# Substitutions in a minibinder against Schistocephalus solidus globin

The starting design was a helical minibinder of 66 residues, modelled with its first helix lying along a globin from Schistocephalus solidus.

Target sequence: MAQLTEVQKTQLCVEWKQICKNKEDKYALGTEVFRLLFTKYPHYIRLFKRFRDLPNLDSIMQSAAFKAHAMRFIGAIDAIMENLDDESCLVELLKRLAEEHRPRGITENDFYKTLDVAYDALSPALKSDDARVALRQLFDTALSVIRQSLKEEDEKEREETAKSA

Starting binder sequence: MSEKLRRRKGKRLATRLLFGEPSPEERAEILRFLRANFASYSDGEIARVFDLDAADVAEFRAALAE

Predicted structure:
Amino acid sequence: MAQLTEVQKTQLCVEWKQICKNKEDKYALGTEVFRLLFTKYPHYIRLFKRFRDLPNLDSIMQSAAFKAHAMRFIGAIDAIMENLDDESCLVELLKRLAEEHRPRGITENDFYKTLDVAYDALSPALKSDDARVALRQLFDTALSVIRQSLKEEDEKEREETAKSA
Amino acid sequence: MSEKLRRRKGKRLATRLLFGEPSPEERAEILRFLRANFASYSDGEIARVFDLDAADVAEFRAALAE
């Protein structure tokens, strides 16, 4: 089981800052993530009421609603990157991400598929193998935290149901 | 179960049913819960509580009628 070294964390953060410098970079990176996601798993489009009724993927990708979502997705990654050396804050960010998505019926497997696609979309923009390995390990770690958070939410709901019975 | 808890769980499960890809076993569990708790709700109540448009409500009804 691999842990991120300080060298790997530093290299990932340096390269991330180089490819995600501004709003235009965030839009481009986020657009590629969701282009691949919706190409590979078209059913996810239906989760997005604001653009799902547009006639095709090109129209969706041009919509303001899509751009806003792509920007928010990359913004979440930015926040994670800024906190690689602050484990408690990082874990809290990931728990809140899980909490925000659970009400929409999003499961651990949906997070896995999304992060897998995000890796494929983002890793080619990184220059070094160290950064790519670090990105993979970061996403694996994020999924582990998200999985545990979703499990805890399920148990809390089960307990609340038993009390109300 | 309190009505607030029931509606919250119902919204999550309805969204999973309509916009996710639940396994057949998961889908059956979802439908059992939704039938037991929301069959008496009007289409307007379903739309409001689950934040669904008319087409989604129609699909919801079709799924429950299976």

All structures and binding effects described here came from computation, and none was measured.

At the binder's N terminus, M1 met target T161 and S164, while L5, R8, K9 and R12 faced the target's acidic E157 and E160. Binder R12, T15 and R16 covered the target stretch from R102 to T107, with R16 also forming a salt bridge to target D110. Around the end of helix 1, binder L18, F19 and E21 met a target patch containing H43, R46, L47 and R52. Farther along the chain, the binder's acidic D51, D53, D56 and E59 paired with the target's basic R46, K49 and R52.

A script chose the substitutions. Each candidate was built on and compared with the template, meaning the best design up to that point.

## Helix 1 and the loop after it

Candidate 1 carried R12D+R16T+F19E, and predicted binding was far weaker. In the template, binder R12 and R16 formed salt bridges with target E157 and D110, and F19 rested against target R46, L47 and R52. The candidate could not be placed reliably, so its contacts were unknown. Putting an acid near E157, removing the partner of D110 and losing the aromatic ring could each have contributed.

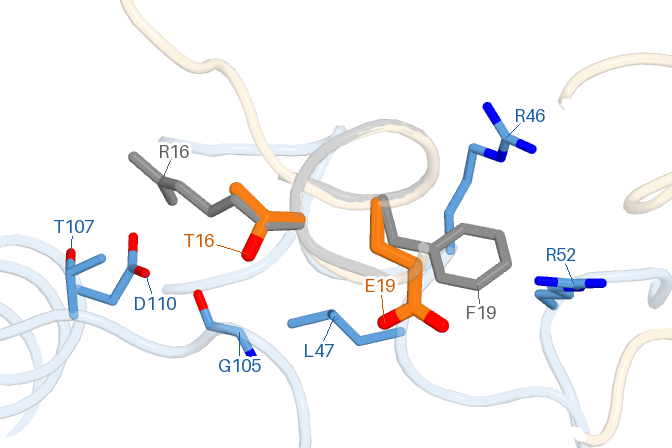
F19E and R16T laid onto the template's pose, with old side chains gray, new ones orange, and target R46, L47, R52, G105, T107 and D110 blue. The close-ups each come from a single predicted structure, whose polar contacts are dashed; the text goes by what most predictions agree on, which may be fewer bonds.

With R16F+D56E, the modelled interface of candidate 2 deteriorated. F16 still touched target T107 but gave up arginine's contact with G105 and its salt bridge to D110. In helix 4, E56 paired with target R52 but no longer with R46. Binder L5 and R8 also lost target E160, and L18 lost its backbone hydrogen bond to target R46, suggesting a wider shift in the fit.

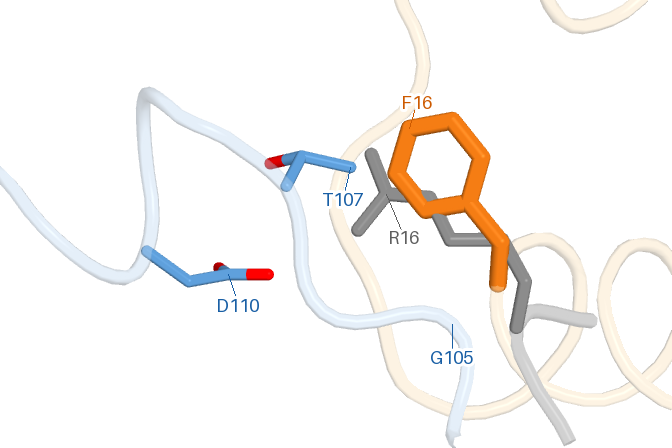
R16F beside target G105, T107 and D110.

Candidate 3, G20L+E21N, gave stronger predicted binding. In the loop after helix 1, G20 had made no steady contact, whereas L20 nestled against target Y44, L47, G105 and I106. N21 preserved glutamate's packing and hydrogen bond with target H43, and binder R16 gained a hydrogen bond to the backbone of target G105. Covering a largely hydrophobic patch was a plausible explanation, although neither substitution was tested alone. Both were carried forward in the new template.

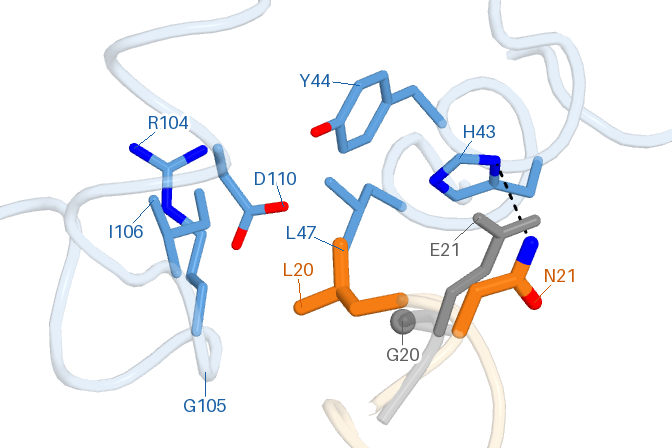
G20L and E21N with target H43, Y44, L47, G105 and I106.

## The acidic patch, the N terminus and the periphery

F50L+A54G left candidate 4 about level with the template by the score. These positions, in binder helices 3 and 4, had no steady contact with the target before or after, which fitted the lack of effect. The pair was not adopted.

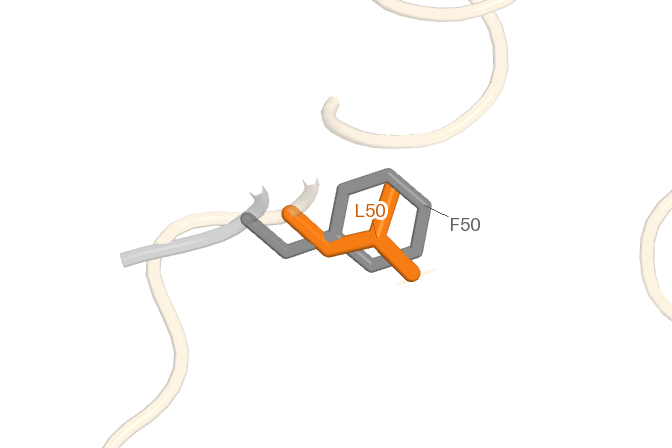
F50L, with no target residue near enough to draw.

Candidate 5 combined R8L+D53G+E59G and was inferior by the score. Binder R8, D53 and E59 had formed salt bridges with target E160, R52 and R46, respectively, and none of their replacements held a contact. The backbone hydrogen bonds from binder L18 and D51 also disappeared, though R12 gained packing against target G105. Lost charge pairing probably mattered, and the glycines may have loosened the backbone as well.

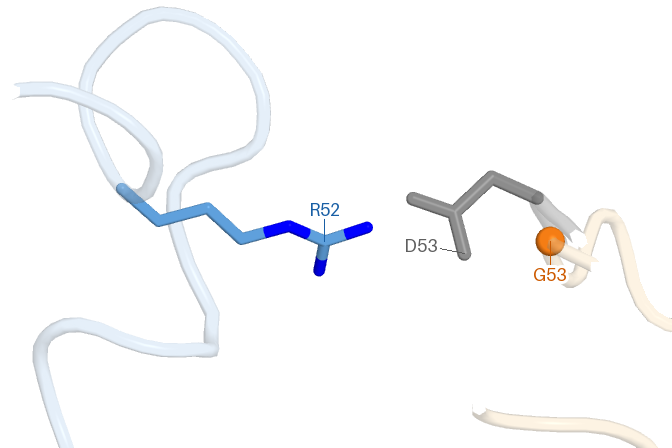
D53G near target R52.

For candidate 6, K4E+A54G, predicted binding was essentially unchanged, and the template stayed. Neither position engaged the target in either form. Even a charge reversal in helix 1 appeared tolerable at a site outside the contact surface.

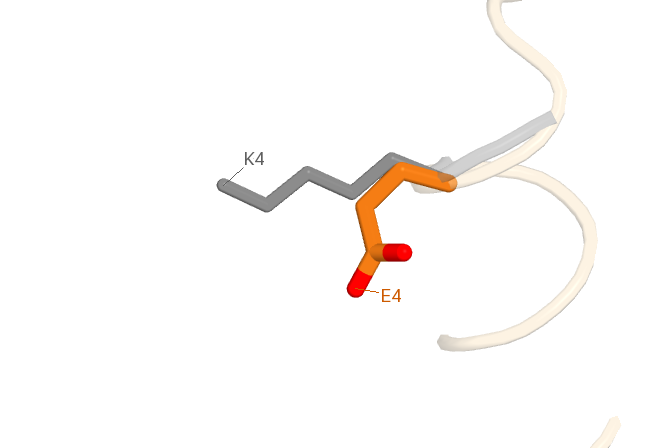
K4E, with no target residue within drawing distance.

M1F+R16H+D51G weakened predicted binding in candidate 7. F1 stayed against target T161 and remained hydrogen bonded to S164. H16 kept arginine's packing and its hydrogen bond to target G105, but lost the salt bridge to D110. Similarly, G51 kept the backbone hydrogen bond to target K49 without aspartate's salt bridge. The missing charges offered a reasonable explanation, but their separate costs were unresolved.

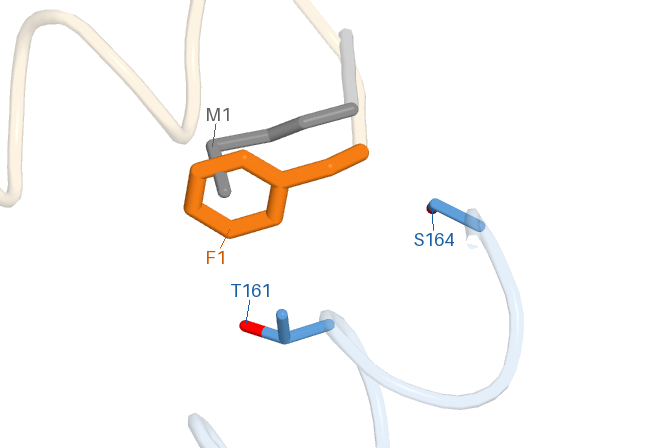
M1F beside target T161 and S164.

In candidate 8, L18A+N21S, the modelled interface deteriorated. Binder L18 had made a backbone hydrogen bond to target R46, which A18 lacked. Alanine has the same backbone atoms, so leucine may have helped position the end of the helix. The shorter S21 only grazed target H43, where asparagine had both packed and hydrogen bonded.

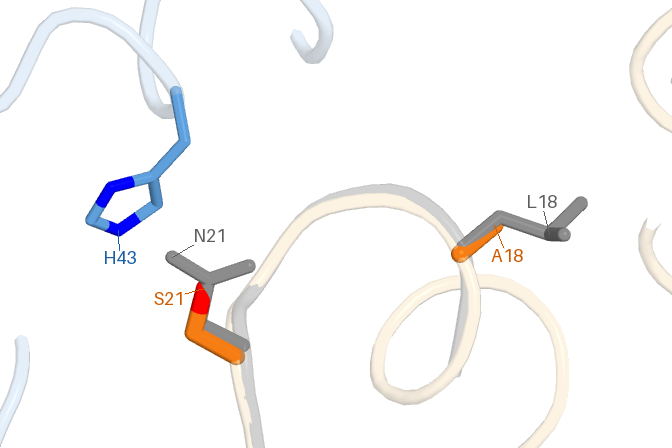
N21S and L18A with target H43.

Candidate 9 introduced A58R+R61A with no appreciable change in predicted binding. Both sites lay in binder helix 4, and neither the old nor the new side chains held on to the target. The template was retained.

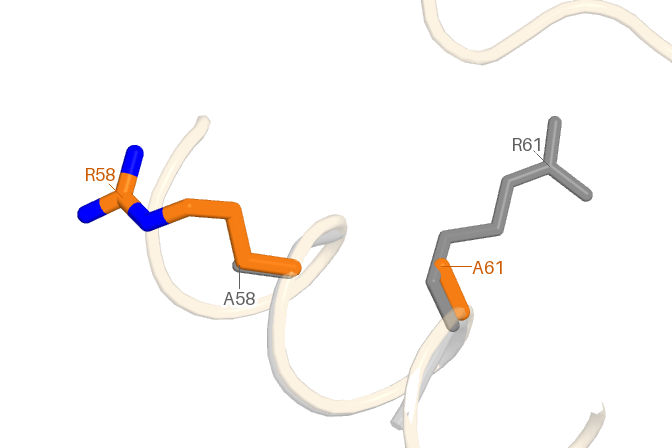
A58R and R61A, with no target residue close enough to show.

## Around the target's G105 loop and L47

Candidate 10, T15R+R16A+N21D, was far inferior by the score. R15 only brushed target R104, against which threonine had packed. A16 still touched target G105 but lost the hydrogen bond to its backbone, the contact with T107 and the salt bridge to D110. Binder D21 left target H43 and paired with target K113 instead.

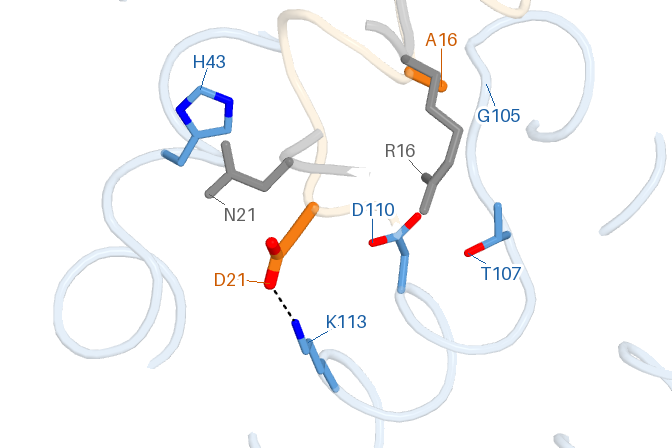
R16A and N21D with target H43, G105, T107, D110 and K113.

With T15R+R16Q+N21D, candidate 11 roughly matched the template in predicted binding and did not replace it. Q16 lacked arginine's contacts with target T107 and D110 but kept the packing and hydrogen bond at G105. R15 lay against target R104 and hydrogen bonded to its backbone, while D21 touched target H43 without asparagine's hydrogen bond.

This candidate differed from the previous one only at binder position 16, so glutamine was much preferred to alanine in this background. Its ability to reach and bond with the target backbone probably helped seat the neighbouring residues.

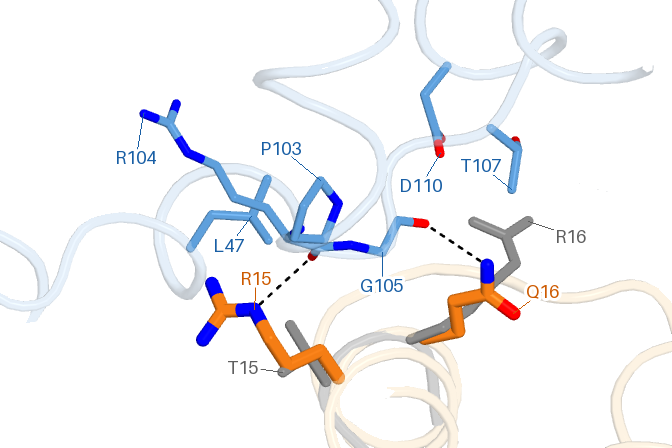
R16Q and T15R with target R104, G105, T107 and D110.

The modelled interface deteriorated sharply in candidate 12, F19M+L20Q+D56E. M19 kept phenylalanine's contact with target R46 but lost L47. Q20 reached target Y44 and L47 without covering G105 and I106 as leucine had. E56 again paired with target R52 at the expense of the bridge to R46.

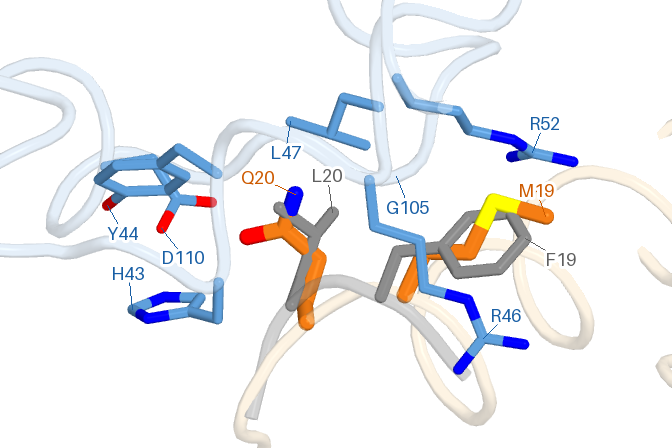
L20Q and F19M with target Y44, R46, L47 and G105.

Candidate 13 carried just F19M+L20Q, and predicted binding was again far weaker, so the large loss did not require D56E. Here M19 touched both target R46 and L47, while Q20 kept target L47 and I106 but lost Y44 and G105. A polar amide probably suited this hydrophobic patch poorly, and flexible methionine may have been an inadequate stand-in for a flat ring. The two effects were not separated.

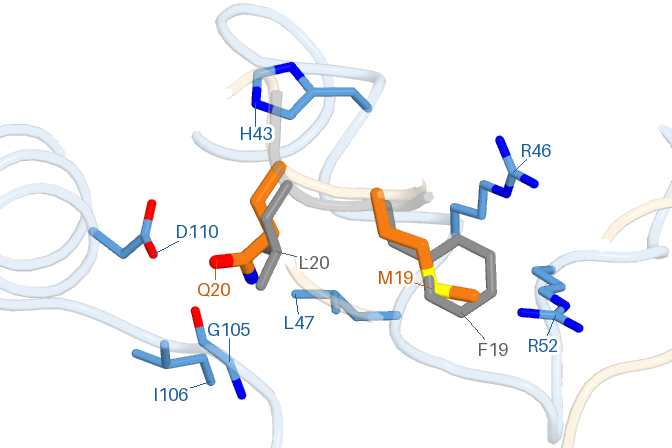
L20Q and F19M with target R46, L47, G105 and I106.

## Helix 1 along the target's R102 and E157 helices

R8Y+R12Y made candidate 14 far inferior by the score. The binder arginines had formed salt bridges with target E160 and E157, and R12 had also lain against target R102 and P103. No dependable binding arrangement emerged with the tyrosines. Bulk without positive charge seemed a poor match for the acidic target helix.

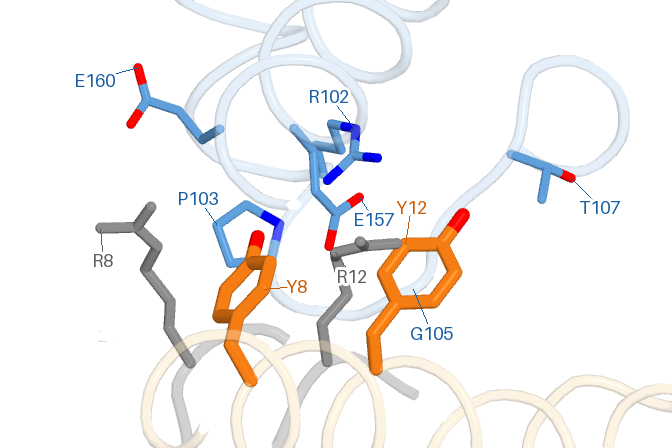
R12Y and R8Y with target R102, P103, E157 and E160.

Candidate 15, R12S+T15D, had much weaker predicted binding, and its position on the target was uncertain. Serine was presumably too short to reproduce R12's packing against target R102 and P103, and it had no charge to offer E157. The effect of replacing T15, which had rested on target R104, could not be distinguished from that loss.

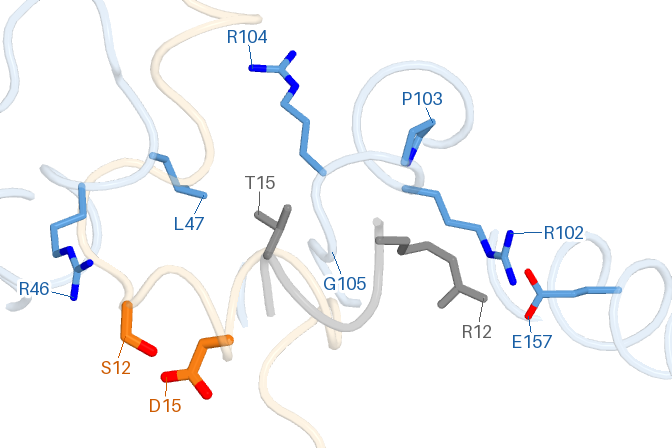
R12S and T15D laid onto the template's pose, near target R102, P103, R104 and E157.

In candidate 16, R12Y+D56E, the modelled interface deteriorated greatly. The substitutions altered the binder's link to target E157 and its links to target R46 and R52, and the resulting placement was too uncertain to read new contacts. Earlier candidates with D56E had still docked in a defined way, which cast suspicion on R12Y without isolating it.

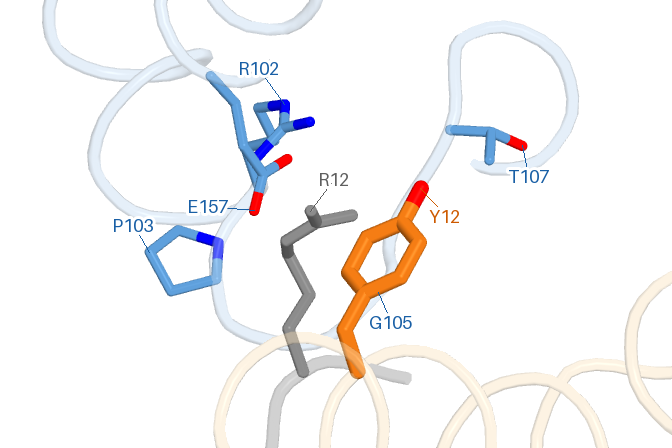
R12Y with target R102, P103 and E157.

Candidate 17 brought together L5F+K9L+D56W and was far inferior by the score. F5 kept leucine's contact with target E160 and added E157, which L9 also touched, as lysine had. W56 made only glancing contact with target R46 and R52 in place of aspartate's salt bridges. Binder F19 lost target L47, D51 lost its backbone hydrogen bond to target K49, and binder D53 lost its bridge to target R52. Hydrophobic groups probably matched these charged surfaces badly, and tryptophan's bulk may have displaced its neighbours.

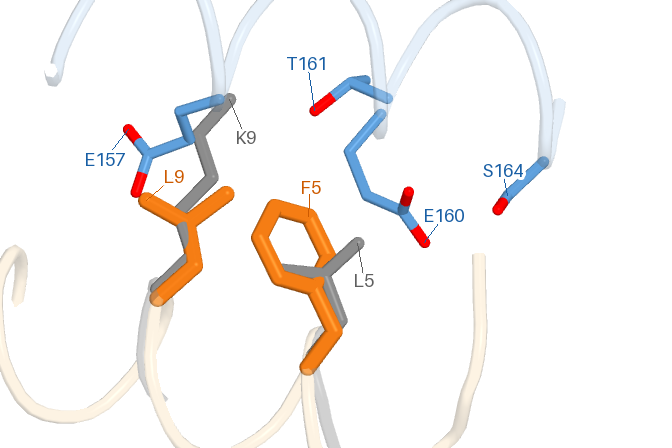
L5F and K9L with target E157, E160, T161 and S164.

With T15R+F50L+R61A, the modelled interface improved, and candidate 18 became the template. R15 packed against target R104 as threonine had, while positions 50 and 61 remained without steady target contact. The contacts did not explain the gain: R15 sat near the like-charged target K49, and binder D51 lost its salt bridge to that lysine. Each substitution had appeared before in a neutral combination, and none could be credited alone.

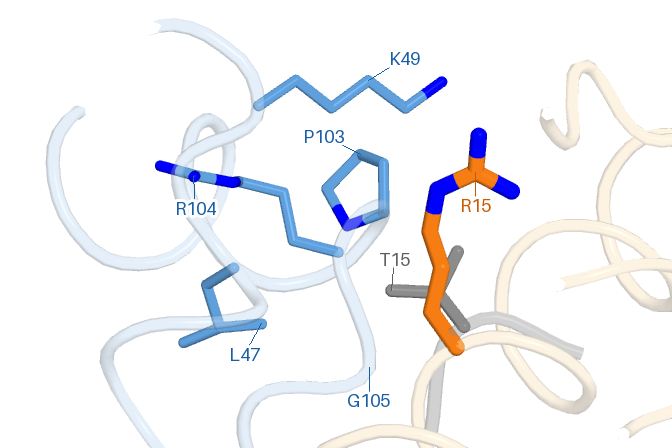
T15R with target L47, K49, P103, R104 and G105.

Candidate 19 added R12Q+R16E+F19I to that template, and predicted binding became far weaker. No trustworthy pose was obtained. Q12 removed the charge that had paired with target E157, E16 put an acid where arginine had bridged to target D110, and I19 removed the ring that had covered target R46 and L47. As in candidate 1, charge mismatch and lost packing were both plausible causes.

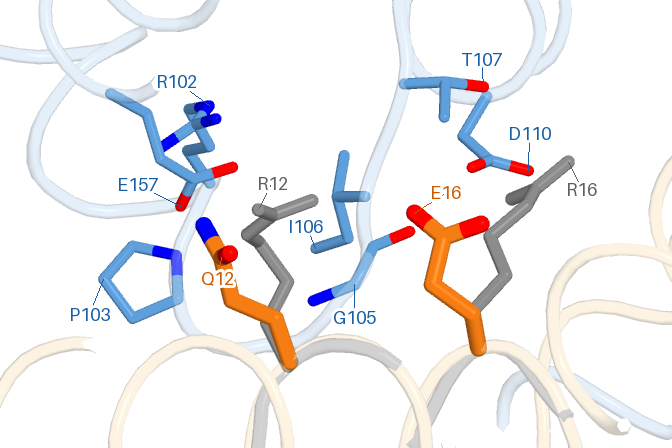
R12Q and R16E laid onto the template's pose, near target R102, P103, G105, T107, D110 and E157.

## The whole interface

The best design was candidate 18, carrying T15R+G20L+E21N+F50L+R61A relative to the start. It was far superior to the starting design by the score, and its interface was predicted with confidence.

Final binder sequence: MSEKLRRRKGKRLARRLLFLNPSPEERAEILRFLRANFASYSDGEIARVLDLDAADVAEFAAALAE

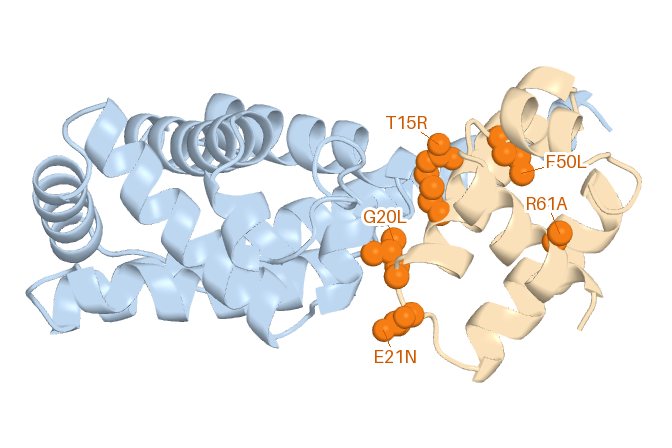
The final complex, with the target pale blue, the binder pale orange and side chains that differ from the start as orange spheres.

The predictions favored a hydrophobic centre flanked by complementary charges. At the centre, binder F19 covered target R46 and L47, and L20 occupied the patch formed by target Y44, L47, G105 and I106. Beside them, the favored design kept L18, whose backbone bonded to target R46, and a polar N21 able to hydrogen bond with target H43.

Along helix 1, the predictions favored arginines at binder positions 8 and 12, facing target E160 and E157. Every candidate that replaced R12 lost a reliable pose, although each carried other substitutions too. Position 16 called for a long hydrogen bond donor reaching the backbone of target G105: arginine also paired with D110, while glutamine sufficed in one combination. Position 15 accommodated threonine or arginine against target R104. On the other flank, the preference was for acids at binder positions 51, 53, 56 and 59, facing target R46, K49 and R52, with aspartate at 56 bridging both arginines.

The predictions disfavored combinations that stripped these charges, put acids at binder position 12 or 16, made position 19 or 20 polar, or replaced salt bridges with bulky aromatic groups. They were most tolerant at binder positions 4, 50, 54, 58 and 61, outside the contact surface.